# Nanobody designs against UPF0235 protein DND132_0313

Target, from Desulfovibrionales: MFVSERESGWALDVWAQPGARKDEVAGEYQGCLKVRLRAPAVDNKANKGLVAYIARLLQLKKSQVEIVSGHASRRKHLALNTAGEPDWGSLLSGNAPQ

Starting nanobody (both chains are numbered sequentially): QVQLVESGGGLVRTGGSLRLSCAASGSGLSLLDFKWYRQAPGLQREWIATIGLSGSVKYASSVEGRFTGSRENEETVYLYLNNLEPEDTAVYYCEVLSLSLLRSYWGQGTQVTVSS

Here is the predicted structure of the unmutated complex.
Amino acid sequence: MFVSERESGWALDVWAQPGARKDEVAGEYQGCLKVRLRAPAVDNKANKGLVAYIARLLQLKKSQVEIVSGHASRRKHLALNTAGEPDWGSLLSGNAPQ
Amino acid sequence: QVQLVESGGGLVRTGGSLRLSCAASGSGLSLLDFKWYRQAPGLQREWIATIGLSGSVKYASSVEGRFTGSRENEETVYLYLNNLEPEDTAVYYCEVLSLSLLRSYWGQGTQVTVSS
Repeated sequence: MFVSERESGWALDVWAQPGARKDEVAGEYQGCLKVRLRAPAVDNKANKGLVAYIARLLQLKKSQVEIVSGHASRRKHLALNTAGEPDWGSLLSGNAPQ
Repeated sequence: QVQLVESGGGLVRTGGSLRLSCAASGSGLSLLDFKWYRQAPGLQREWIATIGLSGSVKYASSVEGRFTGSRENEETVYLYLNNLEPEDTAVYYCEVLSLSLLRSYWGQGTQVTVSS
């Protein structure tokens, strides 16, 4: 499962795919949330784009979403600094019709 | 494909209680939140509860304190309806999110009827 509860907040494992036509959640890949990003894979732009996109989907501030490891890897470990459990349905509502 | 089945509805008097169940089958997929909704005749469908992965529950103000959600496992949730009133009469639906299929699934609903 790409989501896990932490002592304070949540963790999210992401498989990032930069240089896509649009930002979108693209399912599960190798136990990760697969995320396509418009941002190119240069100068930390993909990482900034990922943080902004996840924050927007989950209605969090950017400061509540942090890449903890995998800055130079497609597989990234994110921390979500939130008091309650996020509404995970928001990950799906941004891009795909129901 | 995920198939979602609600059960436990019925006819009950004012002040009575029911336990609704929602069970997913054909899963083995990453199921996320379950949500409970209800729809009375002639009204819009109303969200009433969200049951997260941790078993945390958020409630609509209209049912808080009277209804209790719980999660048995990845595939099954309950909604305990207490101190029922005639205005709780509705078809109750559950919805579950599947990440691997990139969509949510809905059950067919279970009727709850509260008589005075």

All structures and changes in binding described here were computed, and none was checked by experiment.

## Ser30→Met and Leu31→His

The first candidate made two swaps in the binder's CDR1, where Ser30 hydrogen-bonded to target Glu28 and Leu31 grazed target Met1. The pair had a neutral influence on predicted binding, so the starting design remained the incumbent. Met30 found no stable partner, and His31 only brushed Met1. The lost hydrogen bond was apparently dispensable.

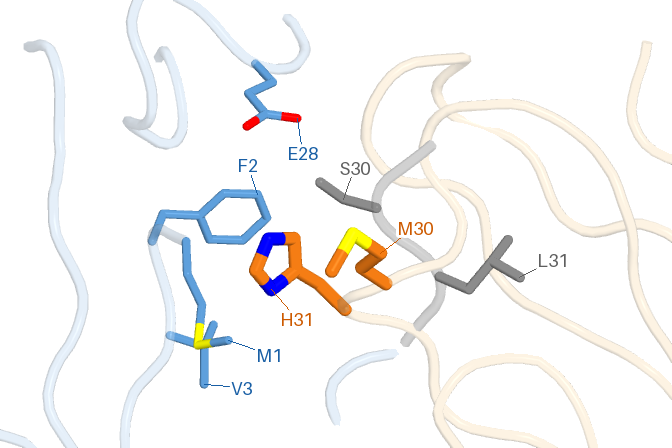
Ser30→Met and Leu31→His near target Met1, Phe2 and Glu28, with old side chains gray, new ones orange and target residues blue. These views use one predicted model apiece and draw its polar contacts as dashes; only those that persist from model to model count as bonds in the text.

## Leu32→Phe and Leu102→Val

Binder Leu32 rested against target Phe2 and Trp88, and Leu102, in CDR3, against target Ala26 and Gly27. After both swaps the binder was predicted to bind tighter, and this candidate became the incumbent.

Phe32 added target Met1 and Val3 to its contacts, while Val102 sat against Ala26 and Leu92. Binder Leu97 reached target Trp88, and Ser100 replaced Ser30 as the partner of target Glu28, bonding through backbone and side chain. Broader hydrophobic contact and this backbone pairing may both have helped.

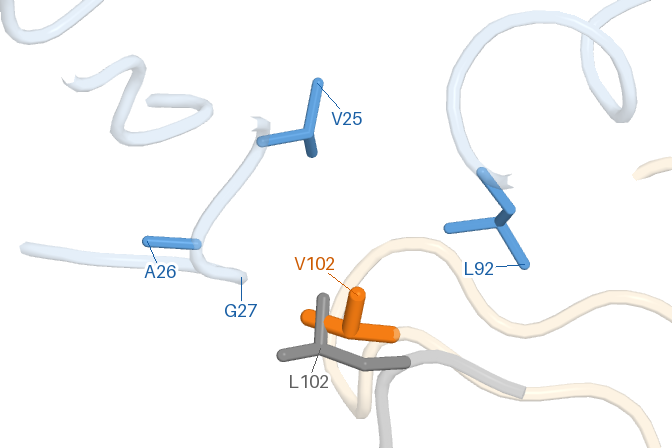
Leu102→Val beside target Val25, Ala26, Gly27 and Leu92.

## Leu53→Tyr and Lys58→Ser

In CDR2, Leu53 nestled against target Val3, Trp10 and Trp88, with its backbone hydrogen-bonded to target Glu85, which binder Lys58 only skirted. For this candidate, predicted affinity declined sharply.

Tyr53 kept Trp10 and the backbone bond but traded Val3 and Trp88 for Met1. Ser58 made no lasting contact, and binder Ser100 lost its backbone pairing with target Glu28. The ring probably fitted poorly where leucine had sat.

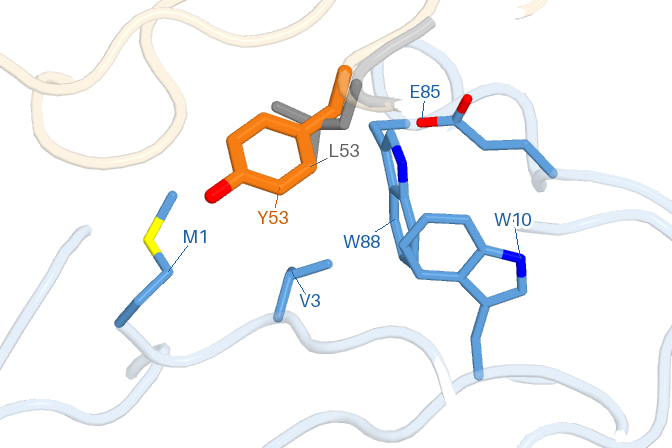
Leu53→Tyr among target Val3, Trp10, Glu85 and Trp88.

## Asp33→Gly and Ser104→Asn

Binder Asp33 lay against target Trp88 and hydrogen-bonded to the backbone of Trp88 and Gly89, though close to the like charges of Glu85 and Asp87. Binder Ser104 had no regular partner. Following these swaps, the binder bound more weakly in the model.

Neither new residue engaged the target. Glycine removed the charge repulsion but also the hydrogen bonds and the contact with Trp88, which probably cost more than it saved.

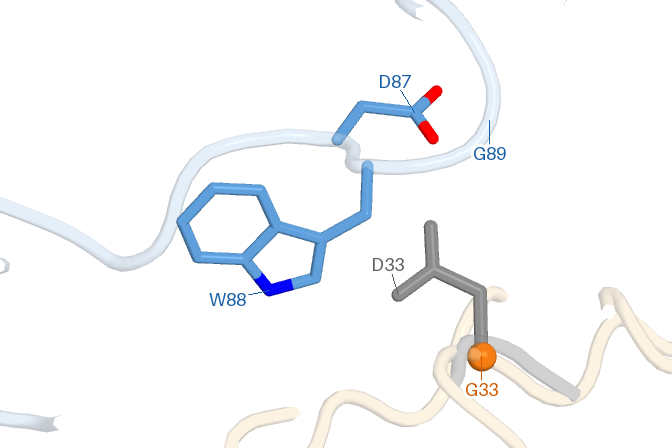
Asp33→Gly beside target Asp87, Trp88 and Gly89.

## Gly52→Arg, Leu53→Lys and Leu97→Ile

Binder Gly52 grazed target Glu85, Leu53 occupied the patch around target Val3 and Trp88, and Leu97 covered target Trp88, Gly89 and Leu92. Once the three swaps were made, the expected grip was far looser than the incumbent's.

Arg52 leaned on Glu85 without forming a salt bridge, Lys53 touched only Met1, and Ile97 let go of Trp88. Binder Asp33 also lost Trp88, and Ser54 lost target Trp10. Uncovering the tryptophans was the likely cost.

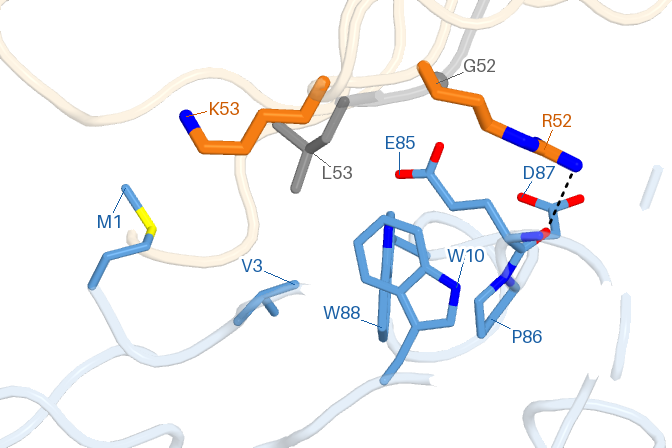
Leu53→Lys and Gly52→Arg near target Val3, Trp10, Glu85 and Trp88.

## Leu53→Asp and Arg103→Pro

This candidate replaced binder Leu53, with its hydrophobic contacts, and Arg103, at the fringe of target Leu92. The swaps greatly weakened predicted affinity, and no reliable binding arrangement emerged. Aspartate would have put a negative charge on a nonpolar patch beside target Glu85, while proline may have distorted CDR3.

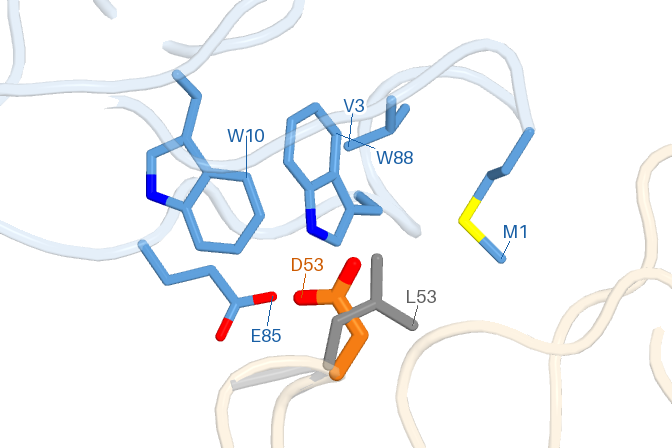
Leu53→Asp, overlaid on the incumbent's pose, near target Val3, Trp10, Glu85 and Trp88.

## Leu53→His and Leu99→Phe

Here a swap at binder Leu53, against target Val3 and both tryptophans, accompanied one at Leu99, against target Phe2, Leu91 and Leu92. Together they strongly disfavored binding in the prediction.

Phe99 added target Leu33 and Trp88, and binder Lys58 bonded to the backbone of target Glu85, but His53 merely skimmed Met1 and Glu85. Binder Ser54 lost Trp10, Leu97 lost Trp88, and Ser100 lost its backbone pairing with Glu28. These losses seem to have outweighed the new contacts.

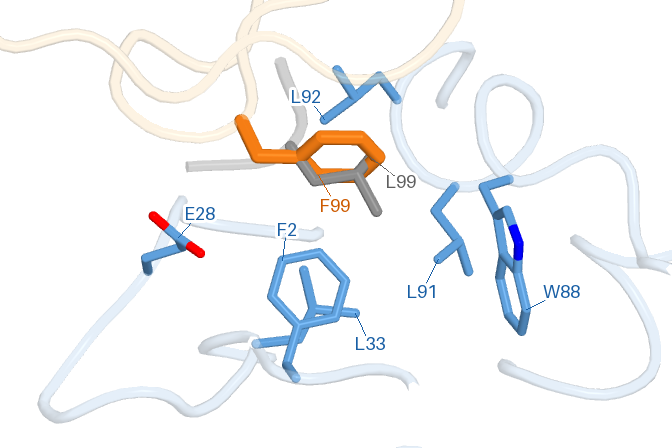
Leu99→Phe among target Phe2, Leu33, Trp88, Leu91 and Leu92.

## Ser30→Ala, Asp33→Trp and Ser100→Asn

Binder Ser30 now grazed target Met1, Asp33 held the target backbone at Trp88 and Gly89, and Ser100 bonded to target Glu28. After these swaps the binder was expected to bind much more loosely.

Ala30 stayed peripheral. Trp33 hydrogen-bonded to Asp87 and touched Gly89 but left Trp88, perhaps being too bulky to settle there. Asn100 lay against Glu28 without hydrogen-bonding to it, another plausible cost.

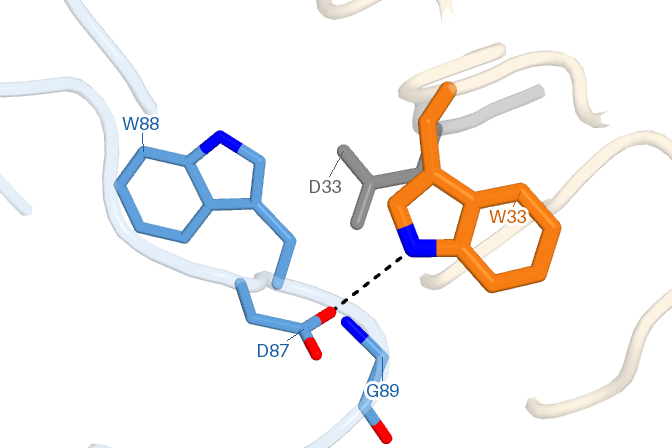
Asp33→Trp beside target Asp87, Trp88 and Gly89.

## Gly55→Ala, Leu99→Glu and Ser100→Ile

Binder Gly55 bordered target Glu85, Leu99 sat among target Phe2, Leu91 and Leu92, and Ser100 bonded to target Glu28. This candidate's computed affinity fell steeply, and its placement on the target was uncertain. Glu99 would have brought charge into hydrophobic surroundings, and the Ile100 side chain could not hydrogen-bond to Glu28.

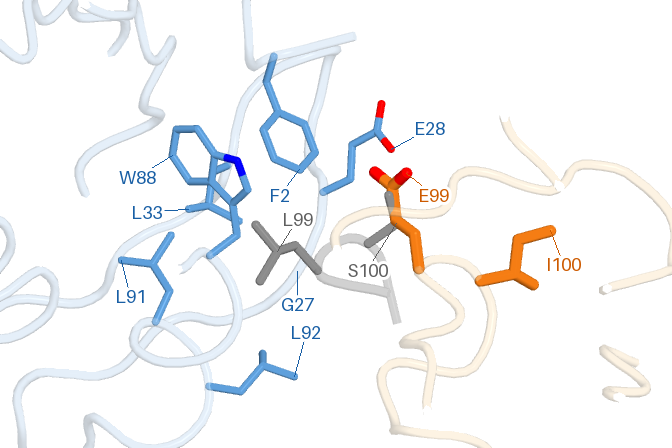
Leu99→Glu and Ser100→Ile, overlaid on the incumbent's pose, near target Phe2, Glu28, Leu91 and Leu92.

## Asp33→Val and Ser100→Gln

Binder Asp33 touched target Trp88 amid acidic neighbors, and Ser100 held target Glu28 by backbone and side chain. Following both swaps, the binder was predicted to bind more strongly, and the candidate became the incumbent.

Val33 gave up the hydrogen bonds but, unlike glycine, kept contact with Trp88 while shedding the charge. Gln100 preserved the bonds to Glu28 and also lay against it and Phe2. Either swap could explain the gain. Binder Leu31 took over target Met1 and Phe2 as Phe32 withdrew from them and from Val3, and Leu99 reached Trp88.

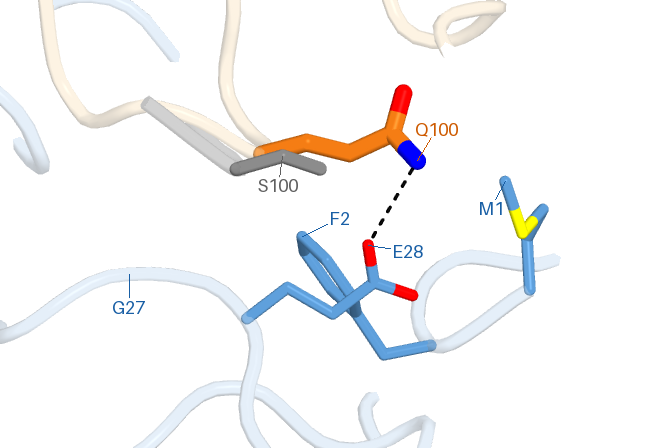
Ser100→Gln beside target Met1, Phe2, Gly27 and Glu28.

## Gly52→Asn, Ser98→Ala and Val102→Asp

Binder Gly52 and Ser98 lightly touched target Glu85 and Leu92, respectively, while Val102 now rested on target Val25, Gly27 and Leu92. With all three swaps, the modelled grip was tighter than the incumbent's, and this candidate took its place.

Asn52 lay along Glu85 and hydrogen-bonded to the backbone of target Pro86. Asp102 exchanged nonpolar contacts for hydrogen bonds to the backbone and side chain of target Ser93, and Ala98 remained marginal. The new polar anchors probably supplied the gain, though neither was tested alone.

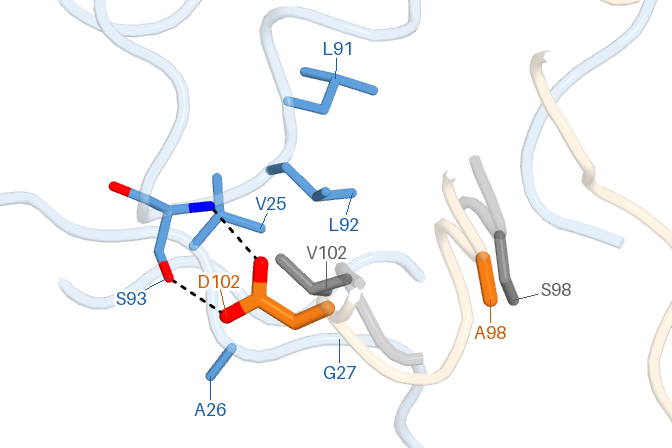
Val102→Asp and Ser98→Ala near target Val25, Gly27, Leu92 and Ser93.

## Ser30→Arg, Leu31→Phe and Gly55→Lys

Binder Ser30 brushed target Met1, Leu31 covered Met1 and Phe2, and Gly55 bordered target Glu85. The swaps weakened predicted affinity.

Arg30 settled against Met1, Phe31 added target Val3, and Lys55 formed a salt bridge with target Glu5. The backbones of binder Lys55 and Ser56 bonded to Glu85, while the Ser54 side chain lost its bond there. That loss may have mattered, but with so much gained, the contacts did not clearly explain the decline.

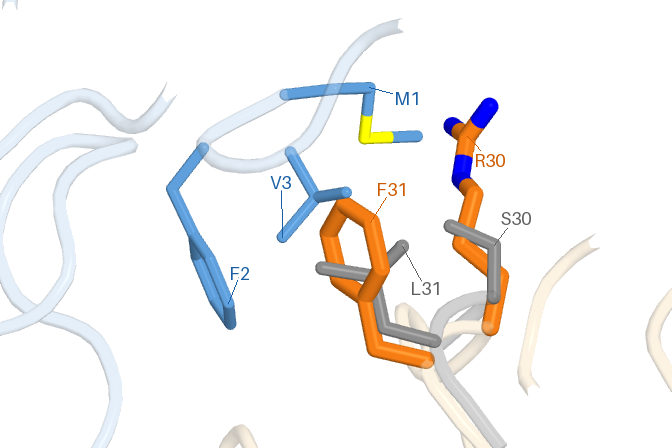
Leu31→Phe and Ser30→Arg beside target Met1, Phe2 and Val3.

## Leu31→Phe and Ser54→Phe

Binder Leu31 lay on target Met1 and Phe2, while Ser54 touched target Trp10 and bonded to Glu85 through backbone and side chain. These swaps heavily disfavored predicted binding, leaving no dependable model of the complex. Since Phe31 had been accommodated in the previous candidate, Phe54 was the likelier cause: it replaced a small hydrogen-bonding group with a bulky ring.

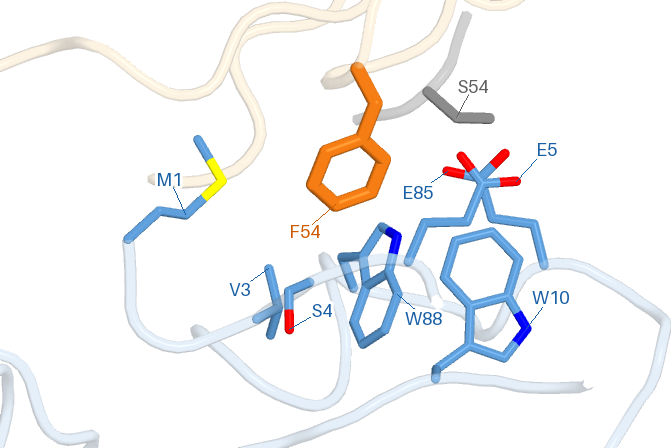
Ser54→Phe near target Val3, Glu5, Trp10 and Glu85.

## Ser30→Met, Gln100→Lys and Ser104→Ile

Binder Gln100 bonded to target Glu28 and touched Phe2, while Ser30 and Ser104 grazed target Met1 and Leu92, respectively. After these swaps the binder was expected to bind more loosely.

Met30 and Ile104 made fuller contact with those neighbors, and binder Asp102 reached target Gly27, though Leu97 lost Gly89. Despite its opposite charge, Lys100 only rested against Glu28. Losing glutamine's hydrogen bonds and its contact with Phe2 probably outweighed the peripheral gains.

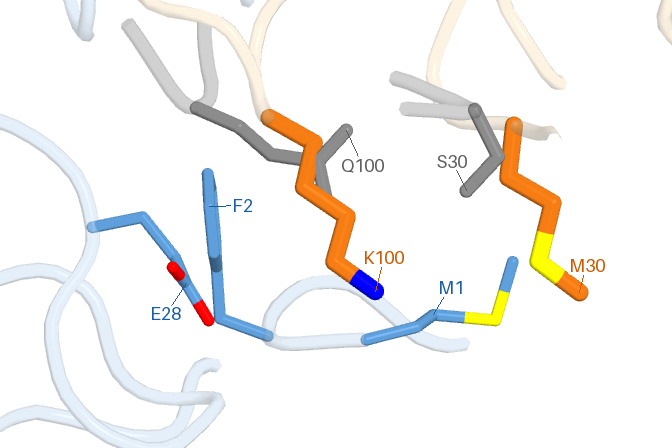
Gln100→Lys and Ser30→Met near target Met1, Phe2 and Glu28.

## Ser30→Tyr and Gln100→Trp

Aromatic residues replaced binder Ser30, beside target Met1, and Gln100, against target Phe2 and Glu28. Predicted affinity dropped greatly, and the model could not place the binder with confidence. Tryptophan may have been too large to preserve the backbone pairing with Glu28, although Tyr30 could also have contributed.

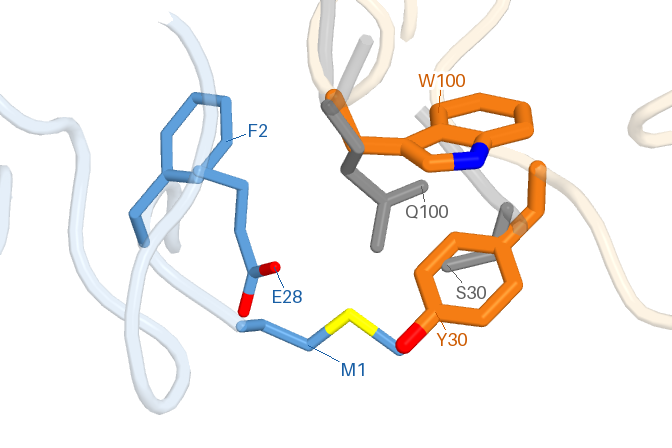
Gln100→Trp and Ser30→Tyr near target Met1, Phe2 and Glu28.

## Leu53→Phe, Leu97→His and Ser104→Thr

Binder Leu53 lay against target Val3 and Trp88, Leu97 against target Gly89 and Leu92, and Ser104 at the edge of Leu92. Following these swaps, computed binding was far weaker, with no trustworthy pose. Phe53 was still hydrophobic, so shape may have mattered there, while His97 brought polarity to a nonpolar contact.

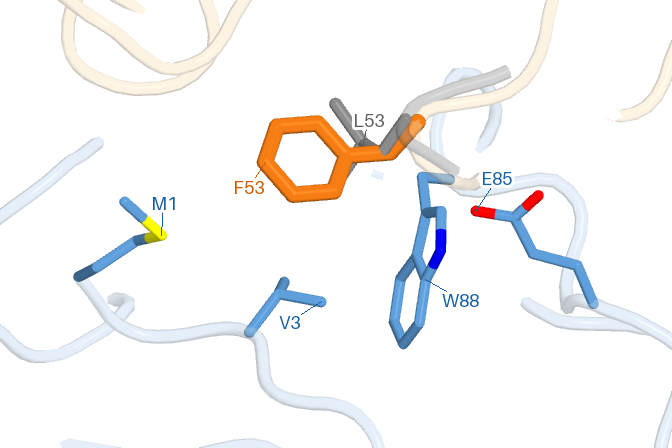
Leu53→Phe, overlaid on the incumbent's pose, near target Val3, Glu85 and Trp88.

## Ser54→Tyr and Gln100→Tyr

Binder Ser54 and Gln100 each held a target glutamate, Glu85 and Glu28 respectively, through backbone and side chain. With tyrosine at both, the predicted grip was much looser than the incumbent's, and no convincing complex formed. Tyrosine can donate a hydrogen bond, but its ring probably carried the hydroxyl too far out and crowded these sites.

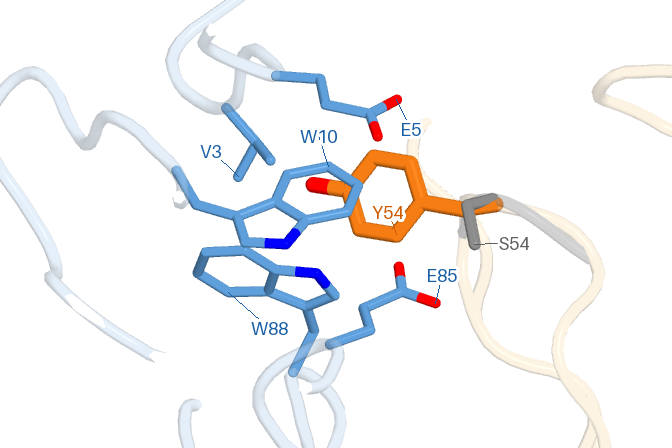
Ser54→Tyr, overlaid on the incumbent's pose, near target Glu5, Trp10 and Glu85.

## Gln100→Ser and Asp102→Leu

This candidate restored two starting residues, replacing binder Gln100, bonded to target Glu28, and Asp102, bonded to target Ser93. The swaps severely weakened predicted affinity.

Ser100 kept a side-chain bond to Glu28 but neither the backbone pairing nor the Phe2 contact. Leu102 spread over target Val25, Ala26, Gly27 and Asn95, bonding to Asn95 through its backbone, but left Ser93. Binder Val33 also lost target Trp88. The added nonpolar contact apparently could not replace these anchors.

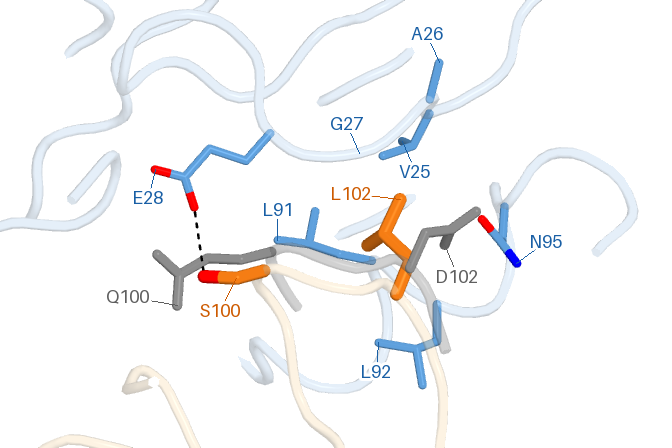
Asp102→Leu and Gln100→Ser near target Val25, Ala26, Gly27, Glu28 and Asn95.

## Asn52→Tyr, Gly55→Gln and Arg103→Phe

Binder Asn52 lay along target Glu85 and bonded to the Pro86 backbone, while Gly55 and Arg103 skimmed target Glu85 and Leu92, respectively. The swaps strongly disfavored binding in the model.

Tyr52 touched Glu85 and Asp87 but lost the Pro86 bond, Gln55 found no partner, and Phe103 stayed marginal. Binder Leu31 gained target Val3 and Asp102 gained Gly27, while Leu97 lost Gly89 and Gln100 lost Phe2. The missing hydrogen bond and a shifted CDR3 were plausible causes.

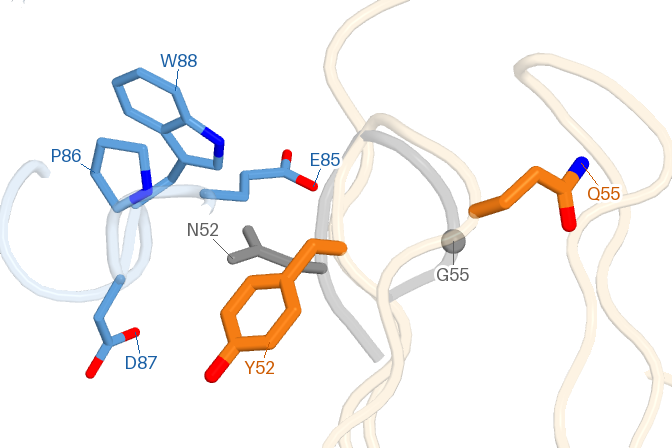
Asn52→Tyr and Gly55→Gln beside target Glu85, Pro86, Asp87 and Trp88.

## The overall best design

The best design was the candidate that introduced Asn52, Ala98 and Asp102, carrying forward Phe32, Val33 and Gln100. It was predicted to bind far better than the starting nanobody, with a confidently modelled interface.

Final sequence: QVQLVESGGGLVRTGGSLRLSCAASGSGLSLFVFKWYRQAPGLQREWIATINLSGSVKYASSVEGRFTGSRENEETVYLYLNNLEPEDTAVYYCEVLALQLDRSYWGQGTQVTVSS

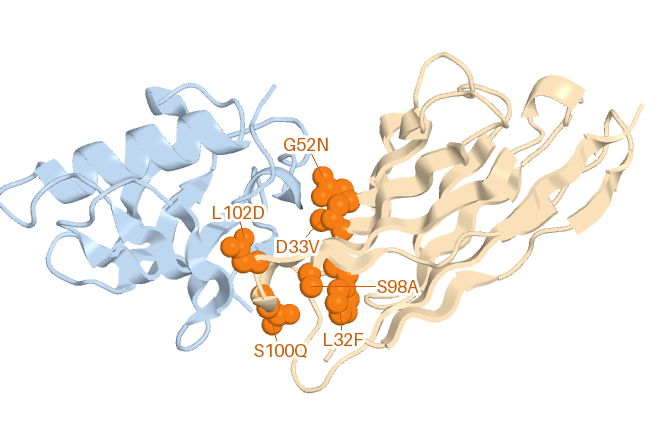
The final complex, with the target pale blue, the binder pale orange and side chains that differ from the start shown as orange spheres.

## What this target wants from a binder

The predictions favored medium-sized aliphatic side chains over the target's hydrophobic surface: binder Leu53 against Val3 and Trp88, Val33 and Leu99 against Trp88, Leu97 against Gly89 and Leu92, and Leu31 against Met1 and Phe2. Every candidate that replaced Leu53 fared far worse, whether the substitute was aromatic, polar or charged.

Around that surface, they favored well-placed hydrogen bonds. Binder Ser54, Ser56 and the Leu53 backbone held target Glu85, and Asn52 reached the Pro86 backbone. In CDR3, Gln100 paired with target Glu28 and Asp102 with Ser93.

The predictions argued against aromatic rings at binder positions 52, 53, 54 and 100, charge at 53 or 99, and either glycine or tryptophan at 33. Positive residues placed near the target's glutamates brought no predicted gain, nor did extra contact at positions 30 and 104. Because swaps were always made in combination, these preferences remain inferences about the individual positions.